A binder for this site on a bacterial serine/threonine protein phosphatase has to satisfy mixed chemistry. Beta strands present hydrophobic side chains and polar backbone groups, while the surrounding loops carry a phenylalanine and charges of both signs. Covering the greasy parts also takes water away from their polar neighbours, which then need new partners.

Here is the target: MLQVKDTLRATVHLSFDGRVCKTYHGPDAPQRFAQEVKILRHLEARGCNFVPKLLEADAEKLRIVTTNCGSRVEHLDAERTKSLFAELEPFGVRHDDPDMRNVTYRQKDGRFCIIDFEFATLLPDAGDSVHDRP

And here is our starting minibinder, 72 residues long: QSIIDILYERMEKLGISQKDRNENYKGMKAQVEDFEEDNPGASEEDYQEKREELEKLFDLIAEDYEKYKAKQ

The two are predicted to dock like this:
Amino acid sequence: MLQVKDTLRATVHLSFDGRVCKTYHGPDAPQRFAQEVKILRHLEARGCNFVPKLLEADAEKLRIVTTNCGSRVEHLDAERTKSLFAELEPFGVRHDDPDMRNVTYRQKDGRFCIIDFEFATLLPDAGDSVHDRP
Amino acid sequence: QSIIDILYERMEKLGISQKDRNENYKGMKAQVEDFEEDNPGASEEDYQEKREELEKLFDLIAEDYEKYKAKQ
């Protein structure tokens, strides 16, 4: 079944102060916005440094502003891609769209980064998700 | 002449640096390529809607540029 992914995506541009602006549109845009905000905040609270940092979130405009994680990689082999996305698991996140189009290269520190968390899942047993146990 | 080439020229006329124009052009080109991969049977109407979306993106870029300049 062919589906128009563009209606389920966001419009993205680089601002002139070096930040990334992303605006969600199309079906389920409020839910996709909310999920990305939730996951990015979760990752920042746990010290994950290879994902965008959330700088602003505007629920009325469905717009976020984040740090810039560089340009999408042109090539990355499947095993390295899988390994990179697995690095999220200690932070309690599974990306659920582990495609190299969601991998960037940050030249500032030479780090491969992961973007686009609108489909991501919080894992039930994340190390920071401590339930009350006596 | 493609819409993204036209928008590149508009960014130049606004005084946006070549580095920033190239970054935004690359992003717009990726969006067009993603659209084409996801919609191999796209109609002329679908392409027109995509062009209009890119023009709205340009408006956001121009607005952000004006705000950036005002803060310097």

All the structures and binding changes we discuss are computed, with no measurement to confirm them.

At the start, binder residues I16, D20, I61, D64, Y65 and Y68 gather around target F16. Binder L57 lies against target T11 and H13, while binder D34 and D64 form salt bridges with target R72 and R63, respectively. Each trial mutates the best design so far, which we call the reference.

## Trial 1: Y65V

Y65V is predicted to leave the binder holding the target far less tightly. In the reference, this helix 3 tyrosine rests against target F16. The variant yields no reliable bound structure, but a short, branched valine plausibly cannot replace the ring's broad surface. We keep tyrosine.

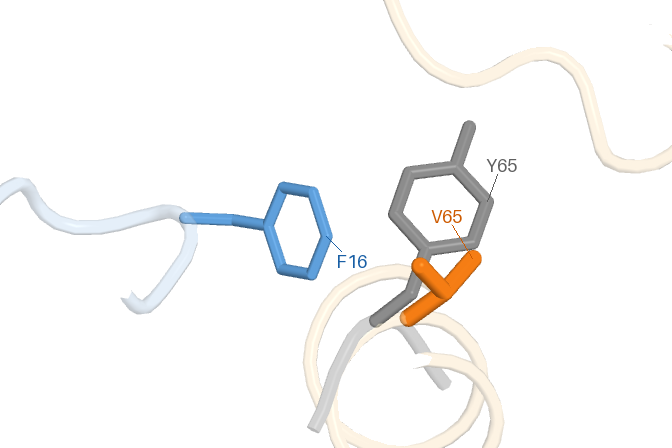
Y65V is laid onto the reference pose near target F16, with the old side chain gray, the new one orange and the target blue. The close-ups each come from a single predicted structure, whose polar contacts are dashed; only those that persist from model to model count as bonds in the text.

## Trial 2: Y68W

The Y68W variant is expected to bind more tightly than the reference. Tryptophan keeps this helix 3 position against target F16 and adds a hydrogen bond to its backbone, a likely benefit of pairing a large ring with an NH donor. Elsewhere, binder Q31 bonds to the target V12 backbone, binder E37 pairs with target R101, and binder E53 no longer sits by the like charge of target D6. This becomes the reference.

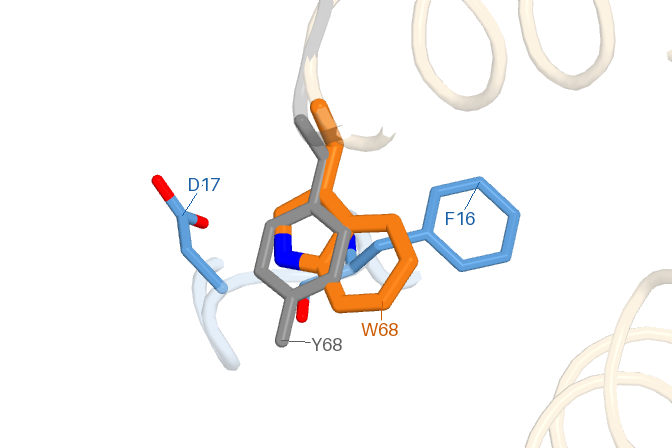
Y68W is shown with target F16 and D17.

## Trial 3: A30S/Q31F/E37K

With A30S/Q31F/E37K, the modelled binder grips far worse. Along helix 2 of the reference, A30 grazes target R72, Q31 bonds to the target V12 backbone, and E37 pairs with target R101. Phenylalanine cannot make that hydrogen bond, and lysine reverses a charge, but we have no trustworthy structure and cannot apportion blame. The set is dropped.

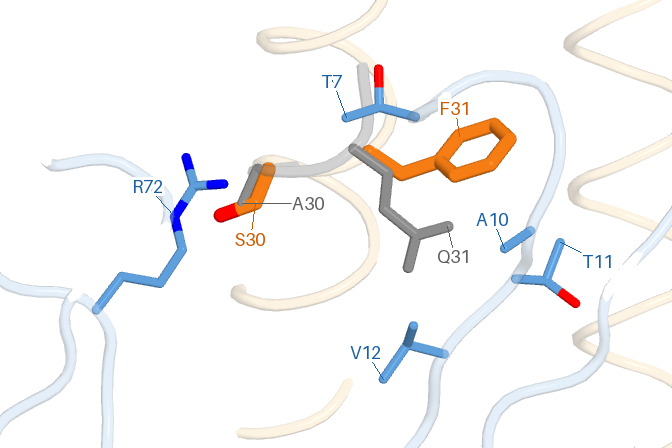
Q31F and A30S are laid onto the reference pose near target T11, V12 and R72.

## Trial 4: D20Y

Owing to D20Y, the predicted complex weakens. On helix 2, tyrosine preserves aspartate's contact with target F16 and adds a hydrogen bond to its backbone, yet binder K26 loses its bond to target S71. The local gain may cost more elsewhere, and D20 stays.

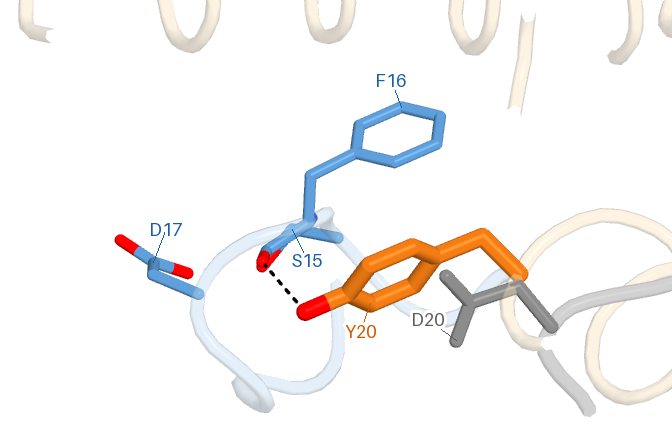
D20Y appears beside target S15, F16 and D17.

## Trial 5: D34M/I61L/D64L

The D34M/I61L/D64L interaction loses much of its computed strength, and its geometry is uncertain. Nonpolar side chains replace the binder acids that pair with target R72 and R63, also removing D64's means of hydrogen bonding to target H13. Binder I61, against target H13 and F16, changes shape. Lost polar partners are a reasonable explanation, though no mutation is isolated. The reference stands.

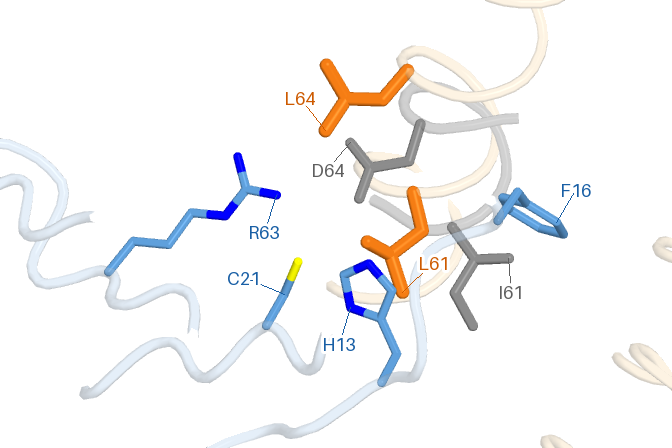
I61L and D64L are overlaid on the reference pose near target H13, F16 and R63.

## Trial 6: D20E/D34T/E37D

Bearing D20E/D34T/E37D, the binder is predicted to bind far less strongly. On helix 2, the acid touching target F16 grows, the one paired with target R72 turns neutral, and the one paired with target R101 shortens. Disrupted salt bridges could be responsible, but no dependable structure shows it. We retain none of these.

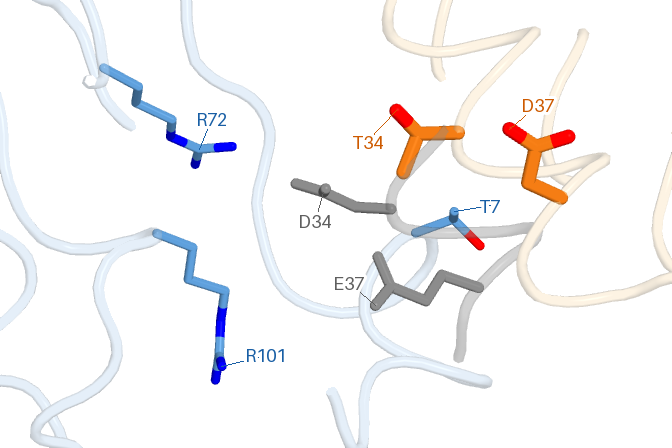
D34T and E37D are shown with target T7, R72 and R101.

## Trial 7: D34E

D34E leaves the binder much less tightly bound in the prediction, with no well-defined placement. Notice that glutamate keeps the charge and adds just one methylene. We can infer that the salt bridge from binder D34 to target R72 depends on reach and geometry as well as charge. Aspartate stays.

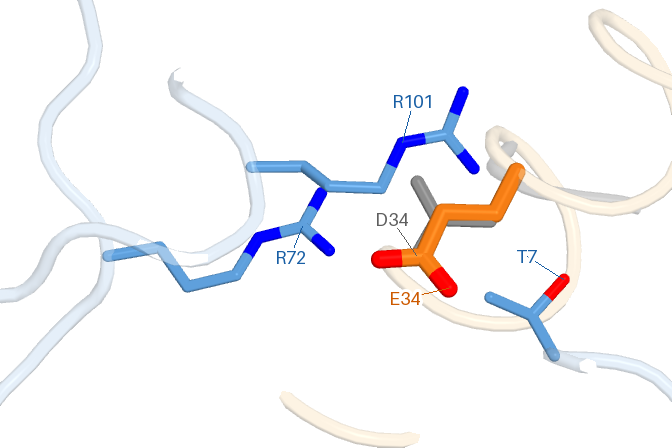
D34E is laid onto the reference pose near target T7, R72 and R101.

## Trial 8: N22D

The N22D variant is expected to bind about as tightly as the reference. Neither side chain at this helix 2 position makes lasting contact with the target, which probably explains why the added charge matters so little. We keep N22.

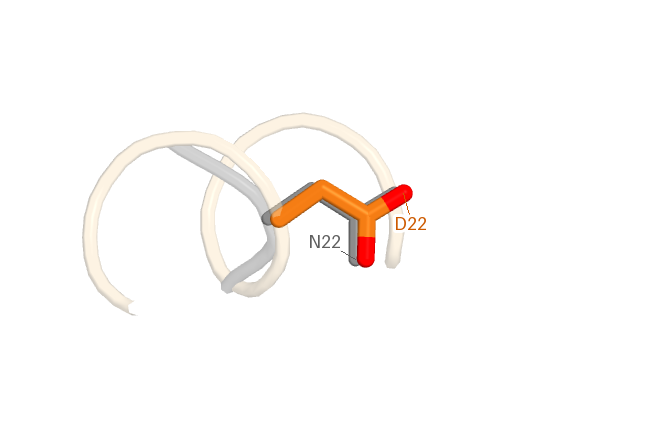
N22D is shown with no target residue near enough to draw.

## Trial 9: I16F/Q31N/D34P

With I16F/Q31N/D34P, the computed grip is far worse, and no credible complex emerges. The binder's loop residue against target F16 becomes bulkier, its amide bonded to the target V12 backbone shortens, and its partner for target R72 disappears. Proline may also distort helix 2. Any of these could contribute, and all are discarded.

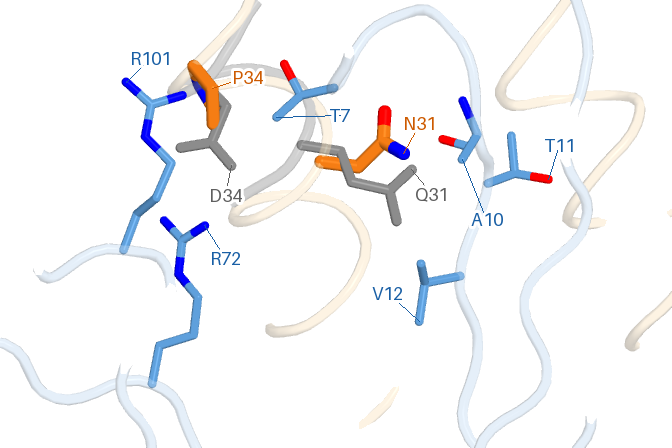
Q31N and D34P are overlaid on the reference pose near target V12, R72 and R101.

## Trial 10: E23Y

E23Y greatly weakens the modelled complex. Binder E23, on helix 2, lies against target L14, reminding us that glutamate has a hydrocarbon stem. A rigid aromatic ring may fit poorly there, although the variant's placement is too uncertain to tell. The reference is unchanged.

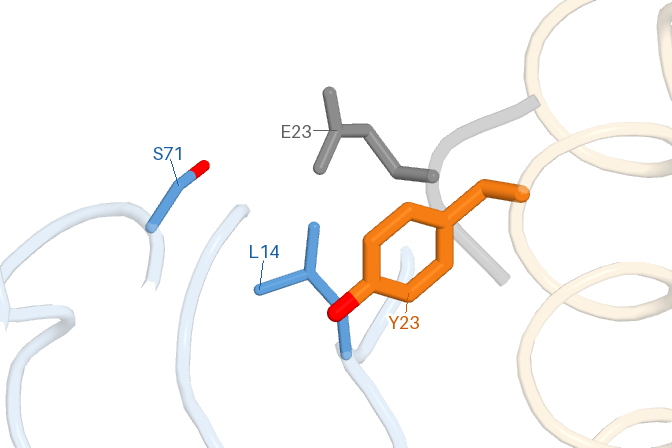
E23Y appears with target L14 and S71.

## Trial 11: E53R

The E53R interaction roughly keeps the predicted strength of the reference. On helix 3, glutamate touches target T11 and hydrogen bonds to target H25; arginine instead pairs with target D6, and the binder shifts. Binder Q31 and K50 gain bonds to the D6 backbone, while contacts with target V12, L14 and S71 are lost. The exchanges appear to cancel, and E53 remains.

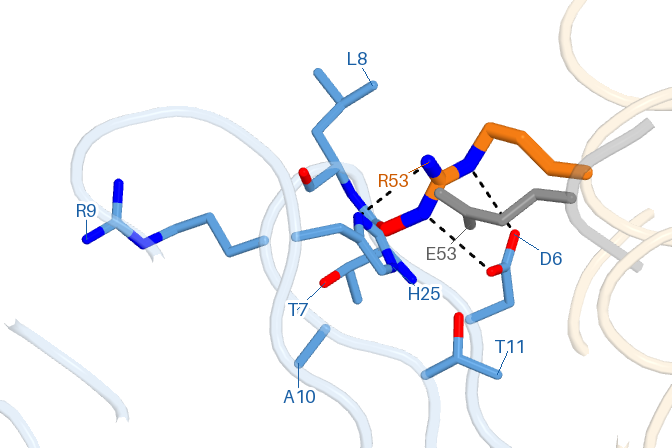
E53R is shown with target D6, R9, T11 and H25.

## Trial 12: E53D

Bearing E53D, the binder is predicted to bind far more strongly. The shorter acid gives up target T11 and the hydrogen bond to target H25, but still touches H25 and forms a salt bridge with target R9. Binder D38 now meets target L8, binder K50 bonds to that residue's backbone, and binder K56 reaches target H25, although binder E37 loses target R101. Aspartate seems to let this whole region settle more snugly. We carry it forward.

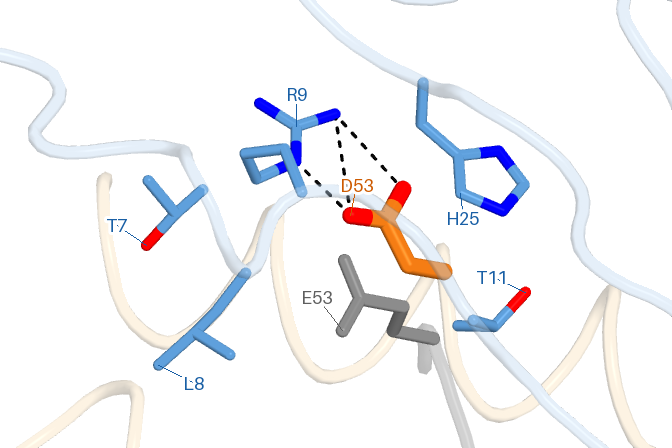
E53D is shown with target L8, R9, T11 and H25.

## Trial 13: E23I/A30W/E37K

E23I/A30W/E37K is expected to leave the binder more tightly bound. Along helix 2, I23 and W30 turn glancing contacts with target L14 and R72, respectively, into real packing. Binder K37 replaces a repulsion from target D99 with a salt bridge, though it sits near the positive target R101. Binder N39 loses its bond to the target K5 backbone. Each mutation makes chemical sense, but the credit is shared, and all three enter the reference. E37K also appeared in trial 3, so a losing combination need not condemn its members.

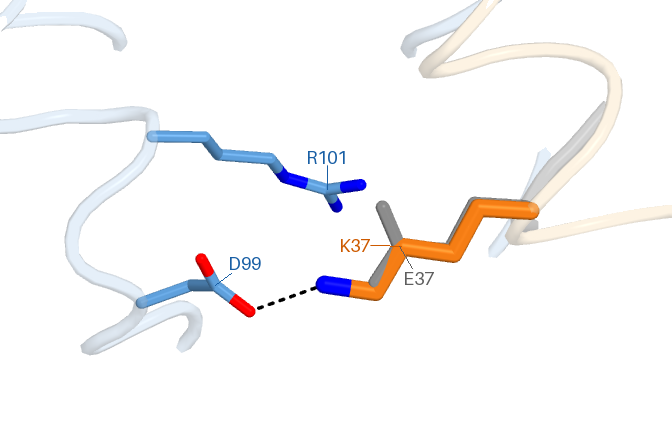
E37K appears with target D99 and R101.

## Trial 14: D20P

The D20P variant is computed to bind far less tightly than the reference. Proline still touches target F16, and binder N24 gains a bond to the target L14 backbone. However, binder K50, D53 and K56 lose contacts with target L8, R9 and H25. Proline may alter helix 2 enough to tilt the distant end of the interface. We keep D20.

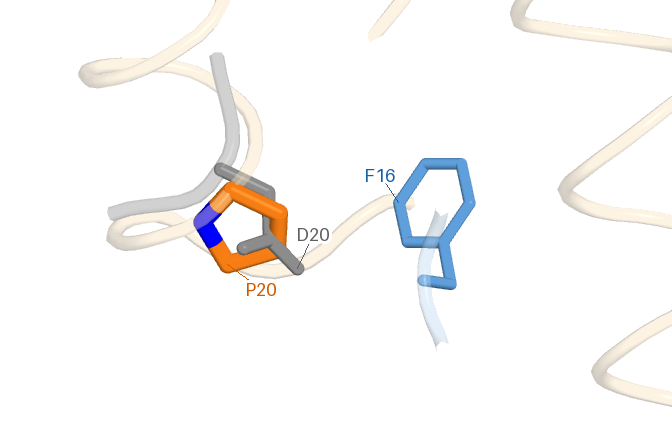
D20P is shown beside target F16.

## Trial 15: D53T

With D53T, the predicted grip is far worse. Threonine touches target T11 and bonds to the target L8 backbone, but cannot form aspartate's salt bridge with target R9. Binder K50 trades its hydrogen bond to L8 for packing, while binder D38 and K56 lose target L8 and H25. A short polar side chain is apparently not enough, so D53 stays.

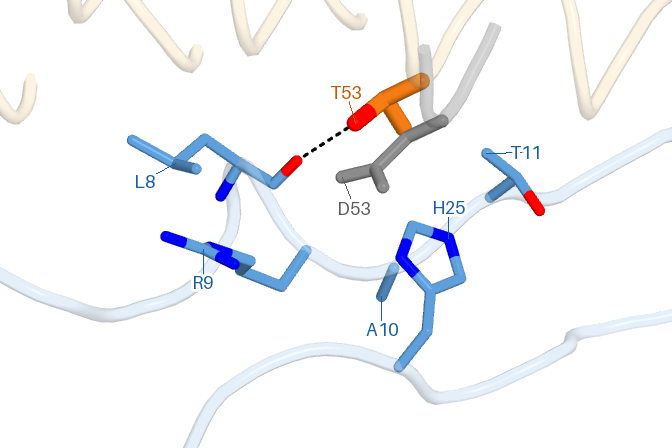
D53T appears with target L8, R9, T11 and H25.

## Trial 16: N39W

Owing to N39W, the modelled complex weakens. This binder loop asparagine only brushes target K5 and L8, whereas tryptophan settles against K5. The contacts do not explain the decline, and we keep N39.

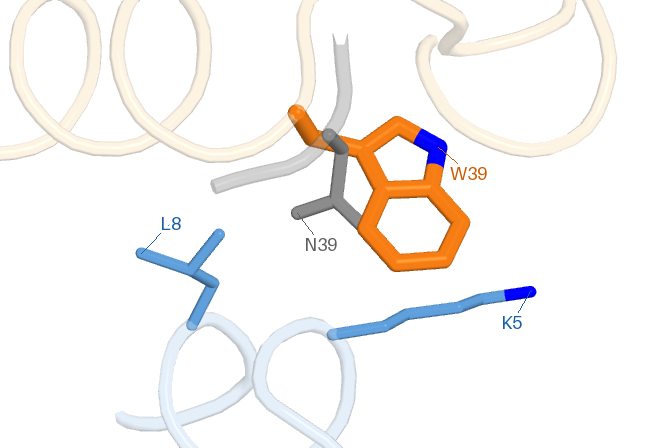
N39W is shown with target K5 and L8.

## Trial 17: W68N

The W68N interaction loses predicted strength against the reference. Asparagine still touches target F16 but lacks tryptophan's hydrogen bond to its backbone. Binder D64 now bonds to that backbone and touches target S15, giving up its bond to target H13. This rearrangement apparently cannot make up for the indole, so W68 remains.

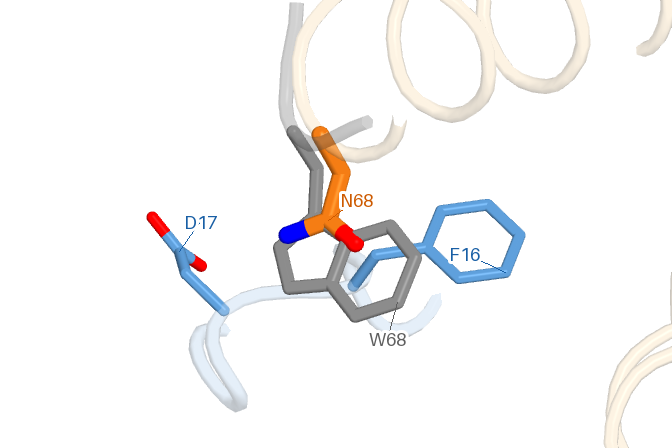
W68N appears beside target F16 and D17.

## Trial 18: D34H/K37R/L60K

Bearing D34H/K37R/L60K, the binder is expected to bind far less strongly. Target R72 loses its acidic partner, target D99 is offered a bulkier base, and the helix 3 leucine against target R63 becomes a cation. Extra positive charge near arginines may be unfavourable, but without a reliable structure that is conjecture. The set is dropped.

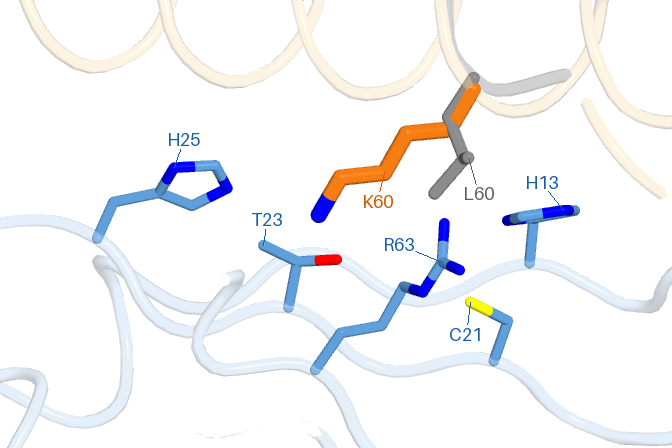
L60K is laid onto the reference pose near target H13, H25 and R63.

## Trial 19: W30I/D53L/W68Y

W30I/D53L/W68Y leaves the binder far less tightly bound in the model. Binder I30 hardly reaches target R72, and binder L53 keeps target H25 but loses target R9. Binder Y68 touches target F16 and D17 without the backbone hydrogen bond, and binder K37 loses target D99. Several losses probably add up, and the reference stands.

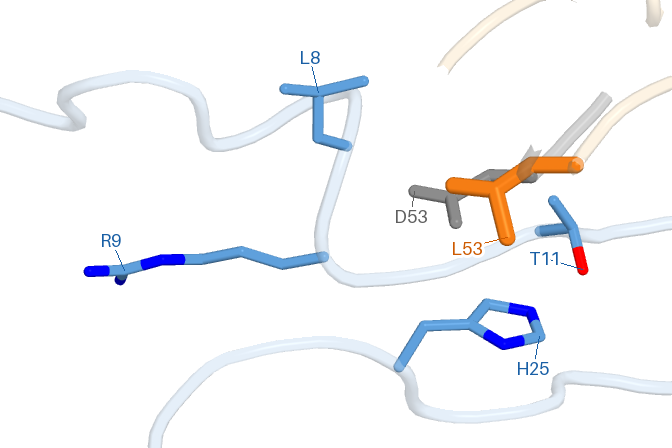
D53L is shown with target L8, R9, T11 and H25.

## What this target asks of a binder

The best design overall comes from trial 13 and carries E23I/A30W/E37K/E53D/Y68W. Its interface is confidently modelled, and it is predicted to bind far more strongly than the start.

Here is its sequence: QSIIDILYERMEKLGISQKDRNINYKGMKWQVEDFEKDNPGASEEDYQEKREDLEKLFDLIAEDYEKWKAKQ

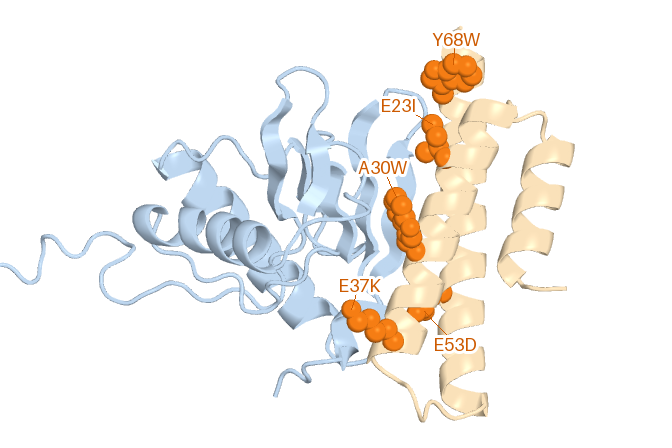
The whole final complex shows the target in pale blue and the binder in pale orange, with side chains that differ from the start as orange spheres.

Around target F16, the predictions favor an enclosure built from binder I16, D20, I61, D64, Y65 and W68. Position 65 prefers tyrosine to valine, and position 68 does best with tryptophan, which both packs and hydrogen bonds. Along the target's strands, binder L57 and L60 supply nonpolar surface while binder Q31 and D64 supply hydrogen bonds, though none is tested alone.

Facing target R72 and R9, the predictions favor aspartate at binder positions 34 and 53, where even glutamate fares much worse. As a group, they also favor binder I23 against target L14, binder W30 against target R72, and binder K37 beside target D99.

They argue against proline or tyrosine at binder position 20, tyrosine at 23, tryptophan at 39, and removing either of those short acids. Added bulk can bring new contacts and still lower predicted affinity, so match each side chain's length and shape, as well as its charge, to its partner.